# Mutating an antibody Fv against a LuxR-type HTH protein

The starting design is an antibody Fv that sits across a mostly helical surface of its target, an HTH luxR-type domain-containing protein from an unclassified Sporosarcina.

Target: MTEKQIEELLKDYHWMVNSVRVMRENLQDVGGKLTAQYGIEAAMPKAQGGSSDPVYTEVVRRSKHFKTIEGYENKIKLIQEYIHIIQDTREKEVLHWILEGKGYSWIARHMGLSHTHIKRFFSSIAKKISKDVQDVQNVQKCI

Starting design: VH: QVQLQESGPGLVKPSQTLSLTCTVSAYSSDSLYIENWIRQHPGKGLEWIGYIWPVEFTFYNPSLKSRVTISRDTSKNQFSLKLSSVTAADTAVYYCARIDGVYGRWSWGQGTTLTVSS VL: DIQMTQSPSSLSASVGDRVTITCRASQNIRNVLAWYQQKPGKVPKPLIYSTSNRQSGVPSRFSGSGSGTDFTLTISSLQPEDVATYFCHQHYSRYNTFGAGTKLELK

Every structure here is predicted, and every binding outcome is computed from those structures, not measured. Numbering is sequential along each chain. Antibody residues are marked VH or VL, and unmarked residues belong to the target.

In CDR-H1, VH Leu32 rests against Tyr13, His96, Leu99 and Glu100. In CDR-H2, VH Val55 meets a hydrophobic patch of Val17, Val20 and Ile76, while VH Phe57 lies on Glu73 and Lys77. CDR-H3 covers Lys92, Glu93, Leu95 and His96 with VH Val102 and VH Tyr103. VL contacts His84 and Gln87, and VL Arg30 forms a salt bridge with Asp132.

1. Is the VH V55L/F57W variant likely to gain or lose affinity for the target? It is predicted to gain a great deal. VH Leu55 keeps Val20 and Ile76, trades Val17 for Arg21, and adds a backbone hydrogen bond to Arg24. VH Trp57 keeps the old ring's partners and also reaches Ile76, while VH Glu56 gains a salt bridge with Arg24. The larger hydrophobic side chains probably fill this surface better, though their contributions cannot be separated. Both mutations are carried forward.

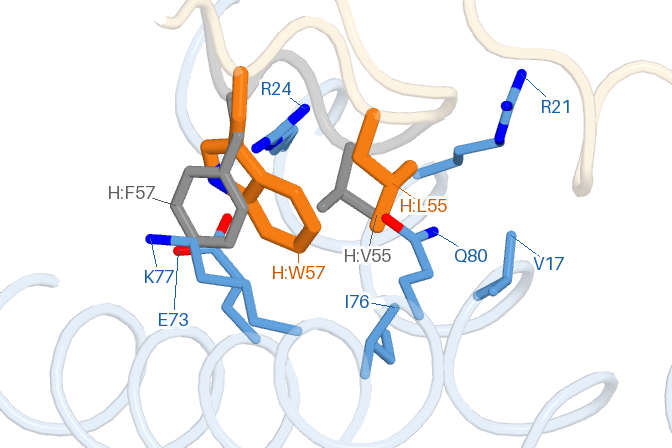
VH V55L/F57W near Arg21, Arg24, Glu73, Ile76 and Lys77, with old side chains gray, new ones orange and target residues blue. Dashes in these pictures mark polar contacts in a single prediction; the text counts only contacts that most of the models share.

2. Is the VL N31R variant predicted to bind worse than the best design so far? Yes, it is worse. VL Asn31 hydrogen-bonds to Gln87 and to the backbone of Ile85, whereas arginine keeps only Gln87. VL Ser50 and VL Ser52 also lose their hydrogen bonds to Gln87, suggesting that the short amide fits this polar network better. The mutation is dropped.

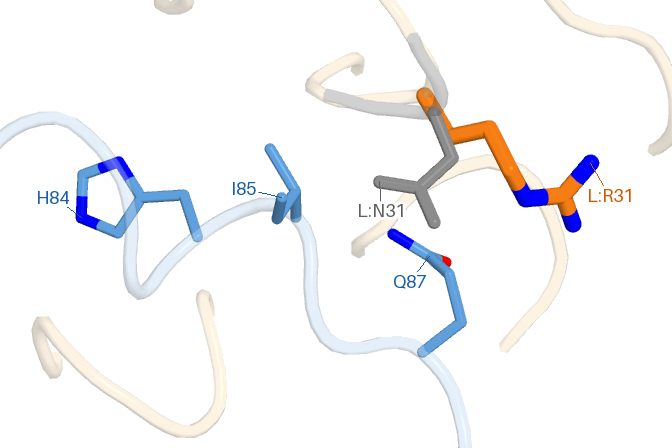
VL N31R beside His84, Ile85 and Gln87.

3. Which word fits the VH S31L variant's predicted binding, stronger or weaker? Weaker, by a large margin. Leucine keeps serine's backbone hydrogen bond to Tyr13 and its contact with Val17, and adds His14. Elsewhere, VH Trp53 loses Lys77, and VL Arg30 and VL Asn31 lose Ile85. The local gain may come at the expense of the wider fit in this design, and serine stays.

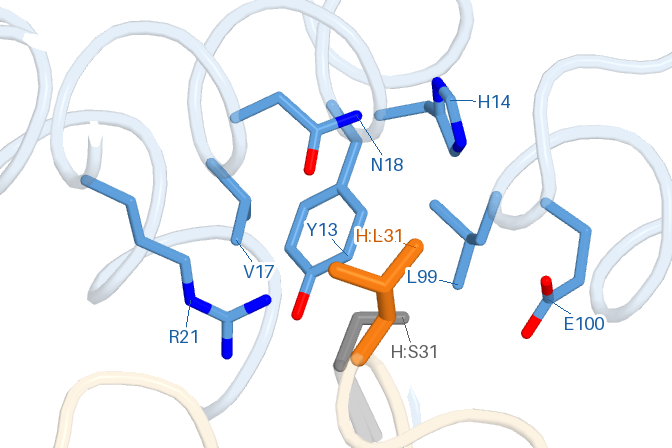
VH S31L near Tyr13, His14 and Val17.

4. Is affinity likely to rise or fall with VH S31Y/W57K? It is predicted to fall sharply. No reliable bound arrangement emerges, so the new contacts are unknown. Lysine removes the broad ring covering Glu73, Ile76 and Lys77, and tyrosine adds bulk beside Tyr13 and Val17. Either could be responsible, and neither is kept.

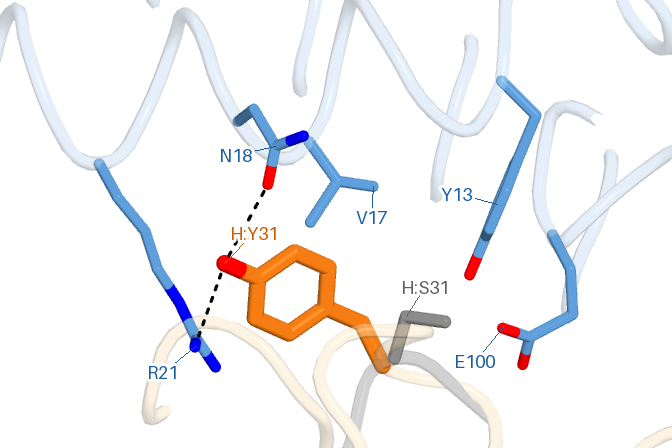
VH S31Y near Tyr13, Val17 and Arg21.

5. Does the variant with VH S29Y/P54S and VL V32N bind worse in the model than the best design so far? Yes, far worse, and its placement is uncertain. Before mutation, VH Ser29 only grazes Glu100, VH Pro54 contacts Arg21 and Gln80, and VL Val32 rests on His84 and Ile85. Losing proline's rigidity or valine's nonpolar surface might matter, but no cause is isolated. All are discarded.

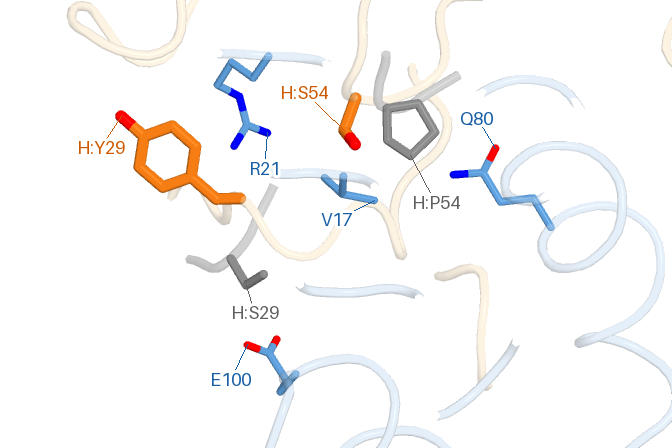
VH S29Y/P54S with Val17, Arg21, Gln80 and Glu100.

6. Is predicted binding stronger or weaker with VH E56K and VL R30Y? Much weaker, with no dependable docking. VH Glu56 pairs with Arg24 and VL Arg30 with Asp132 in the best design so far. The mutations reverse the first charge and remove the second, so poorer charge matching is a plausible cause. Both are left behind.

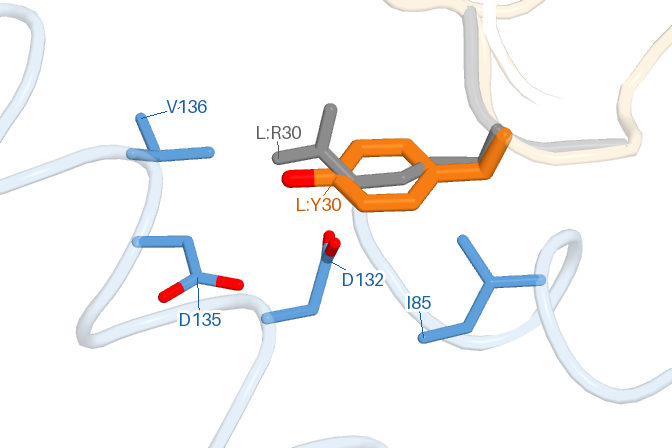
VL R30Y, laid onto the earlier design's pose, near Ile85 and Asp132.

7. Is the VH L55M/Y103H variant likely to gain or lose affinity? It is expected to lose heavily, and the model cannot place it with confidence. Flexible methionine replaces the leucine against Val20, Arg21 and Ile76, and a smaller, more polar ring replaces the tyrosine over Lys92, Glu93 and His96. Packing could suffer at either site, and neither mutation is retained.

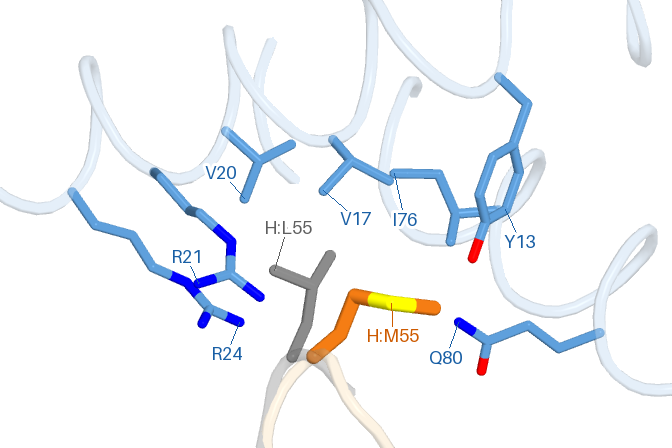
VH L55M, overlaid on the earlier design's pose, near Val20, Arg21 and Ile76.

8. Is the VH V102P variant a worse predicted binder than the best design so far? Yes, by far, and its bound position is unresolved. VH Val102 nestles among Ile83, Lys92, Leu95 and His96, with a backbone hydrogen bond to Lys92. Proline restricts the backbone and lacks an amide hydrogen, so it may distort the loop. Valine stays.

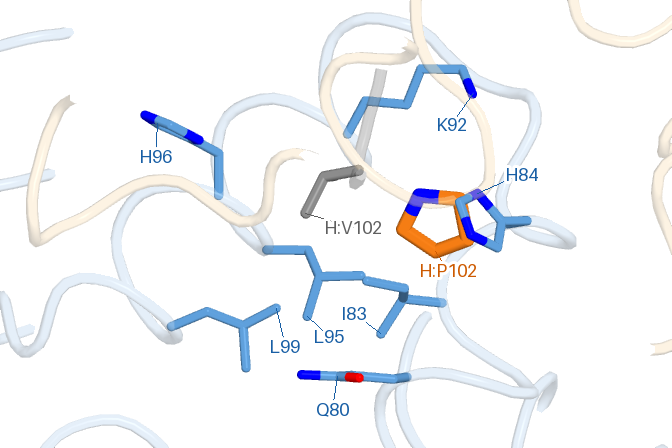
VH V102P, placed on the earlier design's pose, among Ile83, Lys92, Leu95 and His96.

9. Stronger or weaker: which describes the VH D100H variant's computed binding? Stronger. VH Asp100 has no consistent partner on the target, whereas histidine lies against His96. VH Asp30 and VH Tyr103 also gain hydrogen bonds to His96. Closer engagement of that residue seems to outweigh contacts lost with Arg21, Lys77 and His84, and the mutation is carried forward.

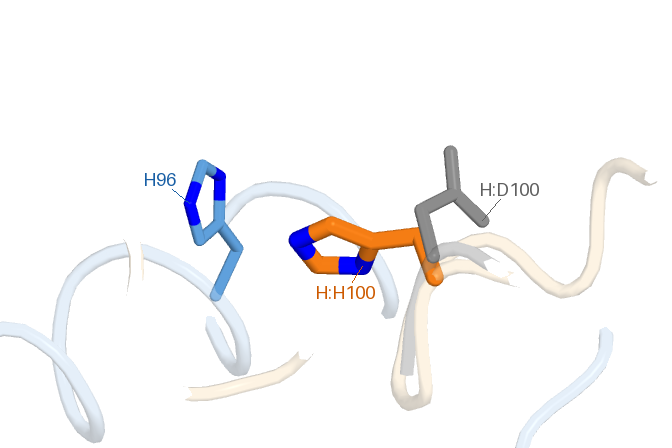
VH D100H beside His96.

10. Should affinity rise or fall with VH V102L? The prediction is a steep fall. Leucine keeps Lys92, Leu95 and His96 and reaches Ile83, but the antibody shifts. Packing is lost between VH His100 and His96, VH Tyr103 and Glu93, and VL Asn31 and Gln87. The site appears too tight for the longer side chain, so valine remains.

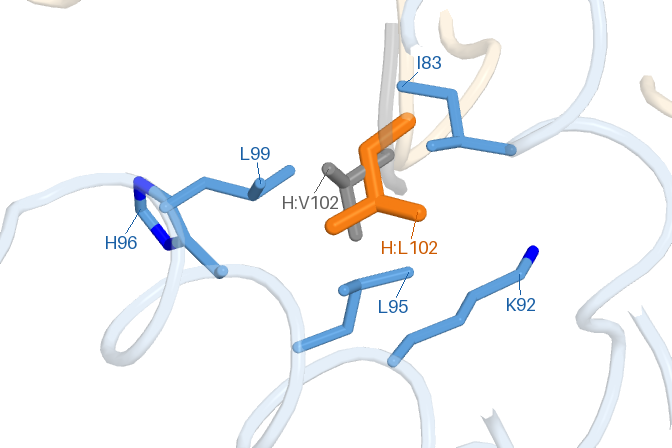
VH V102L among Ile83, Lys92, Leu95 and His96.

11. Is the VH S31L/G104Q variant predicted to bind worse than the best design so far? No, it is about equivalent. VH Leu31 adds contacts with His14, Val17 and Glu100, and VH Gln104 reaches His84 where glycine has no steady partner. However, VH Leu55 loses Ile76 and VH Glu56 loses its salt bridge to Arg24. Glutamine may offset the leucine penalty seen in variant 3, though VH His100 is also present now. The pair is not adopted.

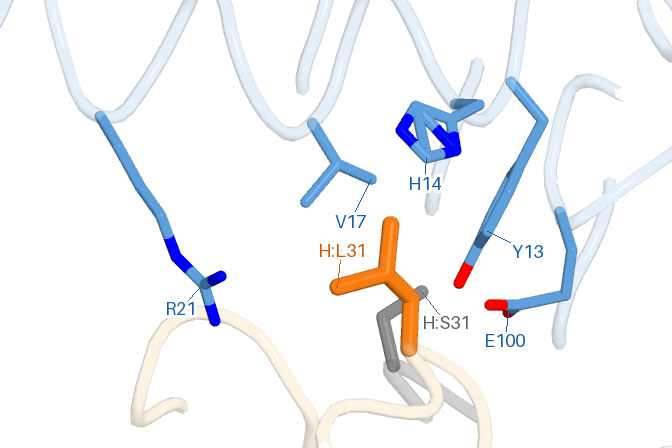
VH S31L with Tyr13, His14, Val17 and Glu100.

12. Is the VH V102Q variant's modelled binding stronger or weaker? Far weaker, and no trustworthy complex emerges. Valine sits against Lys92, Leu95 and His96, where a longer, polar side chain probably fits poorly and is costly to bury. The mutation is rejected.

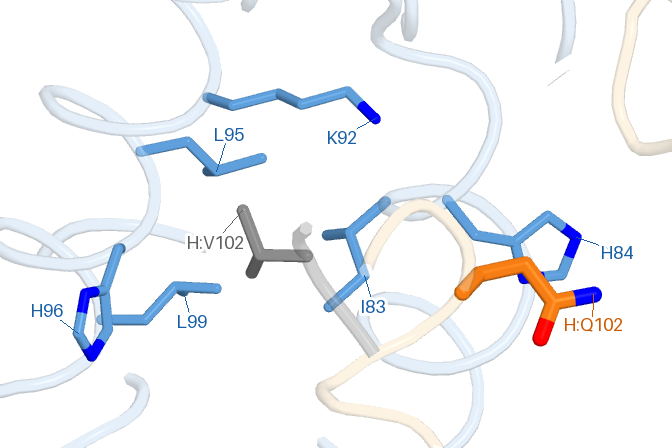
VH V102Q, laid onto the earlier design's pose, near Lys92, Leu95 and His96.

13. Is the VH Y103S variant likely to gain or lose affinity? A large loss is predicted. Serine preserves the backbone hydrogen bond to Lys92 but gives up tyrosine's packing on Lys92, Glu93 and His96, along with its hydrogen bond to His96. VH Asp30 loses its bond to His96 too. The backbone contact alone seems insufficient, and tyrosine stays.

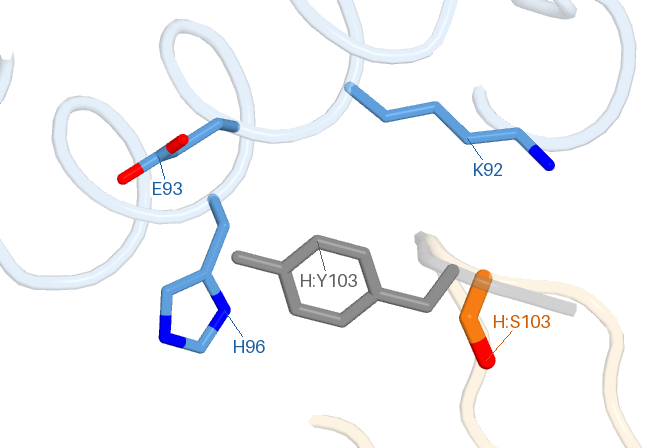
VH Y103S beside Lys92, Glu93 and His96.

14. Is VH P54V/Y103F expected to bind worse than the best design so far? Yes, it is worse. VH Phe103 preserves the ring packing but lacks the hydroxyl for bonding to His96. VH Val54 touches Val17 instead of proline's partner Gln80, and VH Leu55 loses Ile76. Keeping the ring may explain why the loss is milder than with serine, but the mutations' effects cannot be separated. Neither is kept.

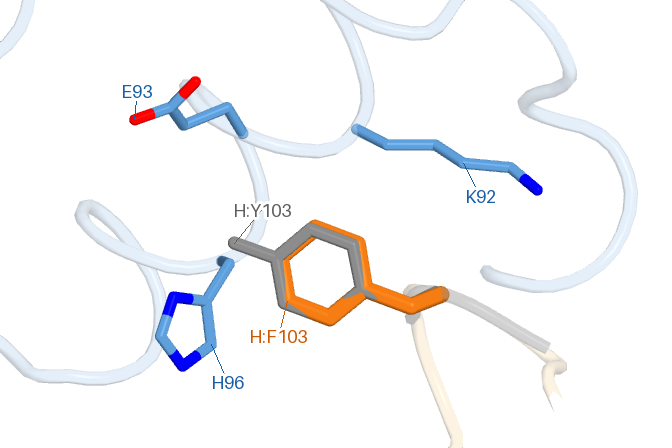
VH Y103F beside Lys92, Glu93 and His96.

15. Is predicted binding stronger or weaker with VH G101I/G104Q and VL N31R? Stronger. Where the glycines make little or no contact, VH Ile101 lies against Gln80 and Ile83, and VH Gln104 against His84. VL Arg31 gives up asparagine's contact with Gln87, and VL Arg94 loses its salt bridge to Glu81. Since VL N31R alone is unfavorable in variant 2, the added CDR-H3 packing is the likelier source of the gain, although no variant isolates it. All three mutations are carried forward.

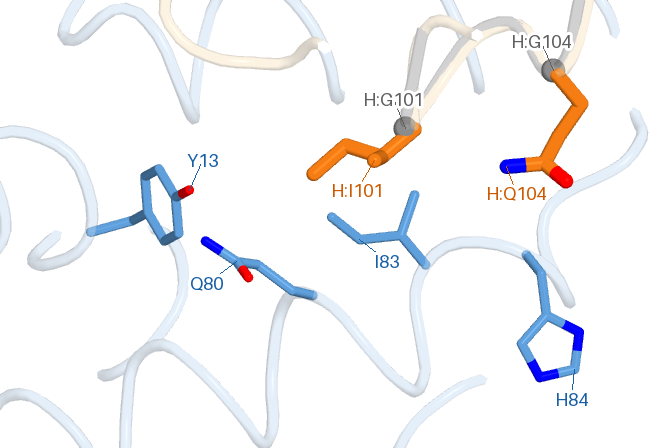
VH G101I/G104Q near Gln80, Ile83 and His84.

Variant 15 is the best design overall, with a confidently modelled interface and far better predicted binding than the start. It carries VH V55L/F57W/D100H/G101I/G104Q and VL N31R.

Final design: VH: QVQLQESGPGLVKPSQTLSLTCTVSAYSSDSLYIENWIRQHPGKGLEWIGYIWPLEWTFYNPSLKSRVTISRDTSKNQFSLKLSSVTAADTAVYYCARIHIVYQRWSWGQGTTLTVSS VL: DIQMTQSPSSLSASVGDRVTITCRASQNIRRVLAWYQQKPGKVPKPLIYSTSNRQSGVPSRFSGSGSGTDFTLTISSLQPEDVATYFCHQHYSRYNTFGAGTKLELK

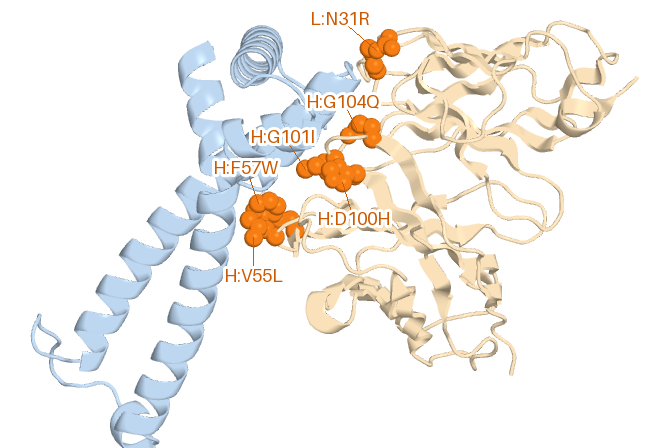
The whole final complex, with the target pale blue, the antibody pale orange and side chains that differ from the start as orange spheres.

The predictions favor an interface carried mainly by CDR-H2 and CDR-H3. In CDR-H2, they favor aliphatic VH Leu55 on Val17, Val20 and Ile76 together with broad, aromatic VH Trp57 over Glu73, Ile76 and Lys77. Around Lys92 and His96, single mutations support histidine at VH 100, compact valine at VH 102 and tyrosine's ring at VH 103. Evidence from combined mutations supports hydrophobic VH Ile101 on Gln80 and Ile83, VH Gln104 on His84, an acid at VH 56 facing Arg21 and Arg24, and a base at VL 30 facing Asp132.

They disfavor proline or a longer side chain at VH 102, removal of the ring at VH 103, and disruption of those charge pairs together. Bulk at VH 31 brings no predicted gain in any variant tried, and arginine at VL 31 shows no benefit of its own. A larger side chain is best avoided where its new contact displaces the surrounding packing.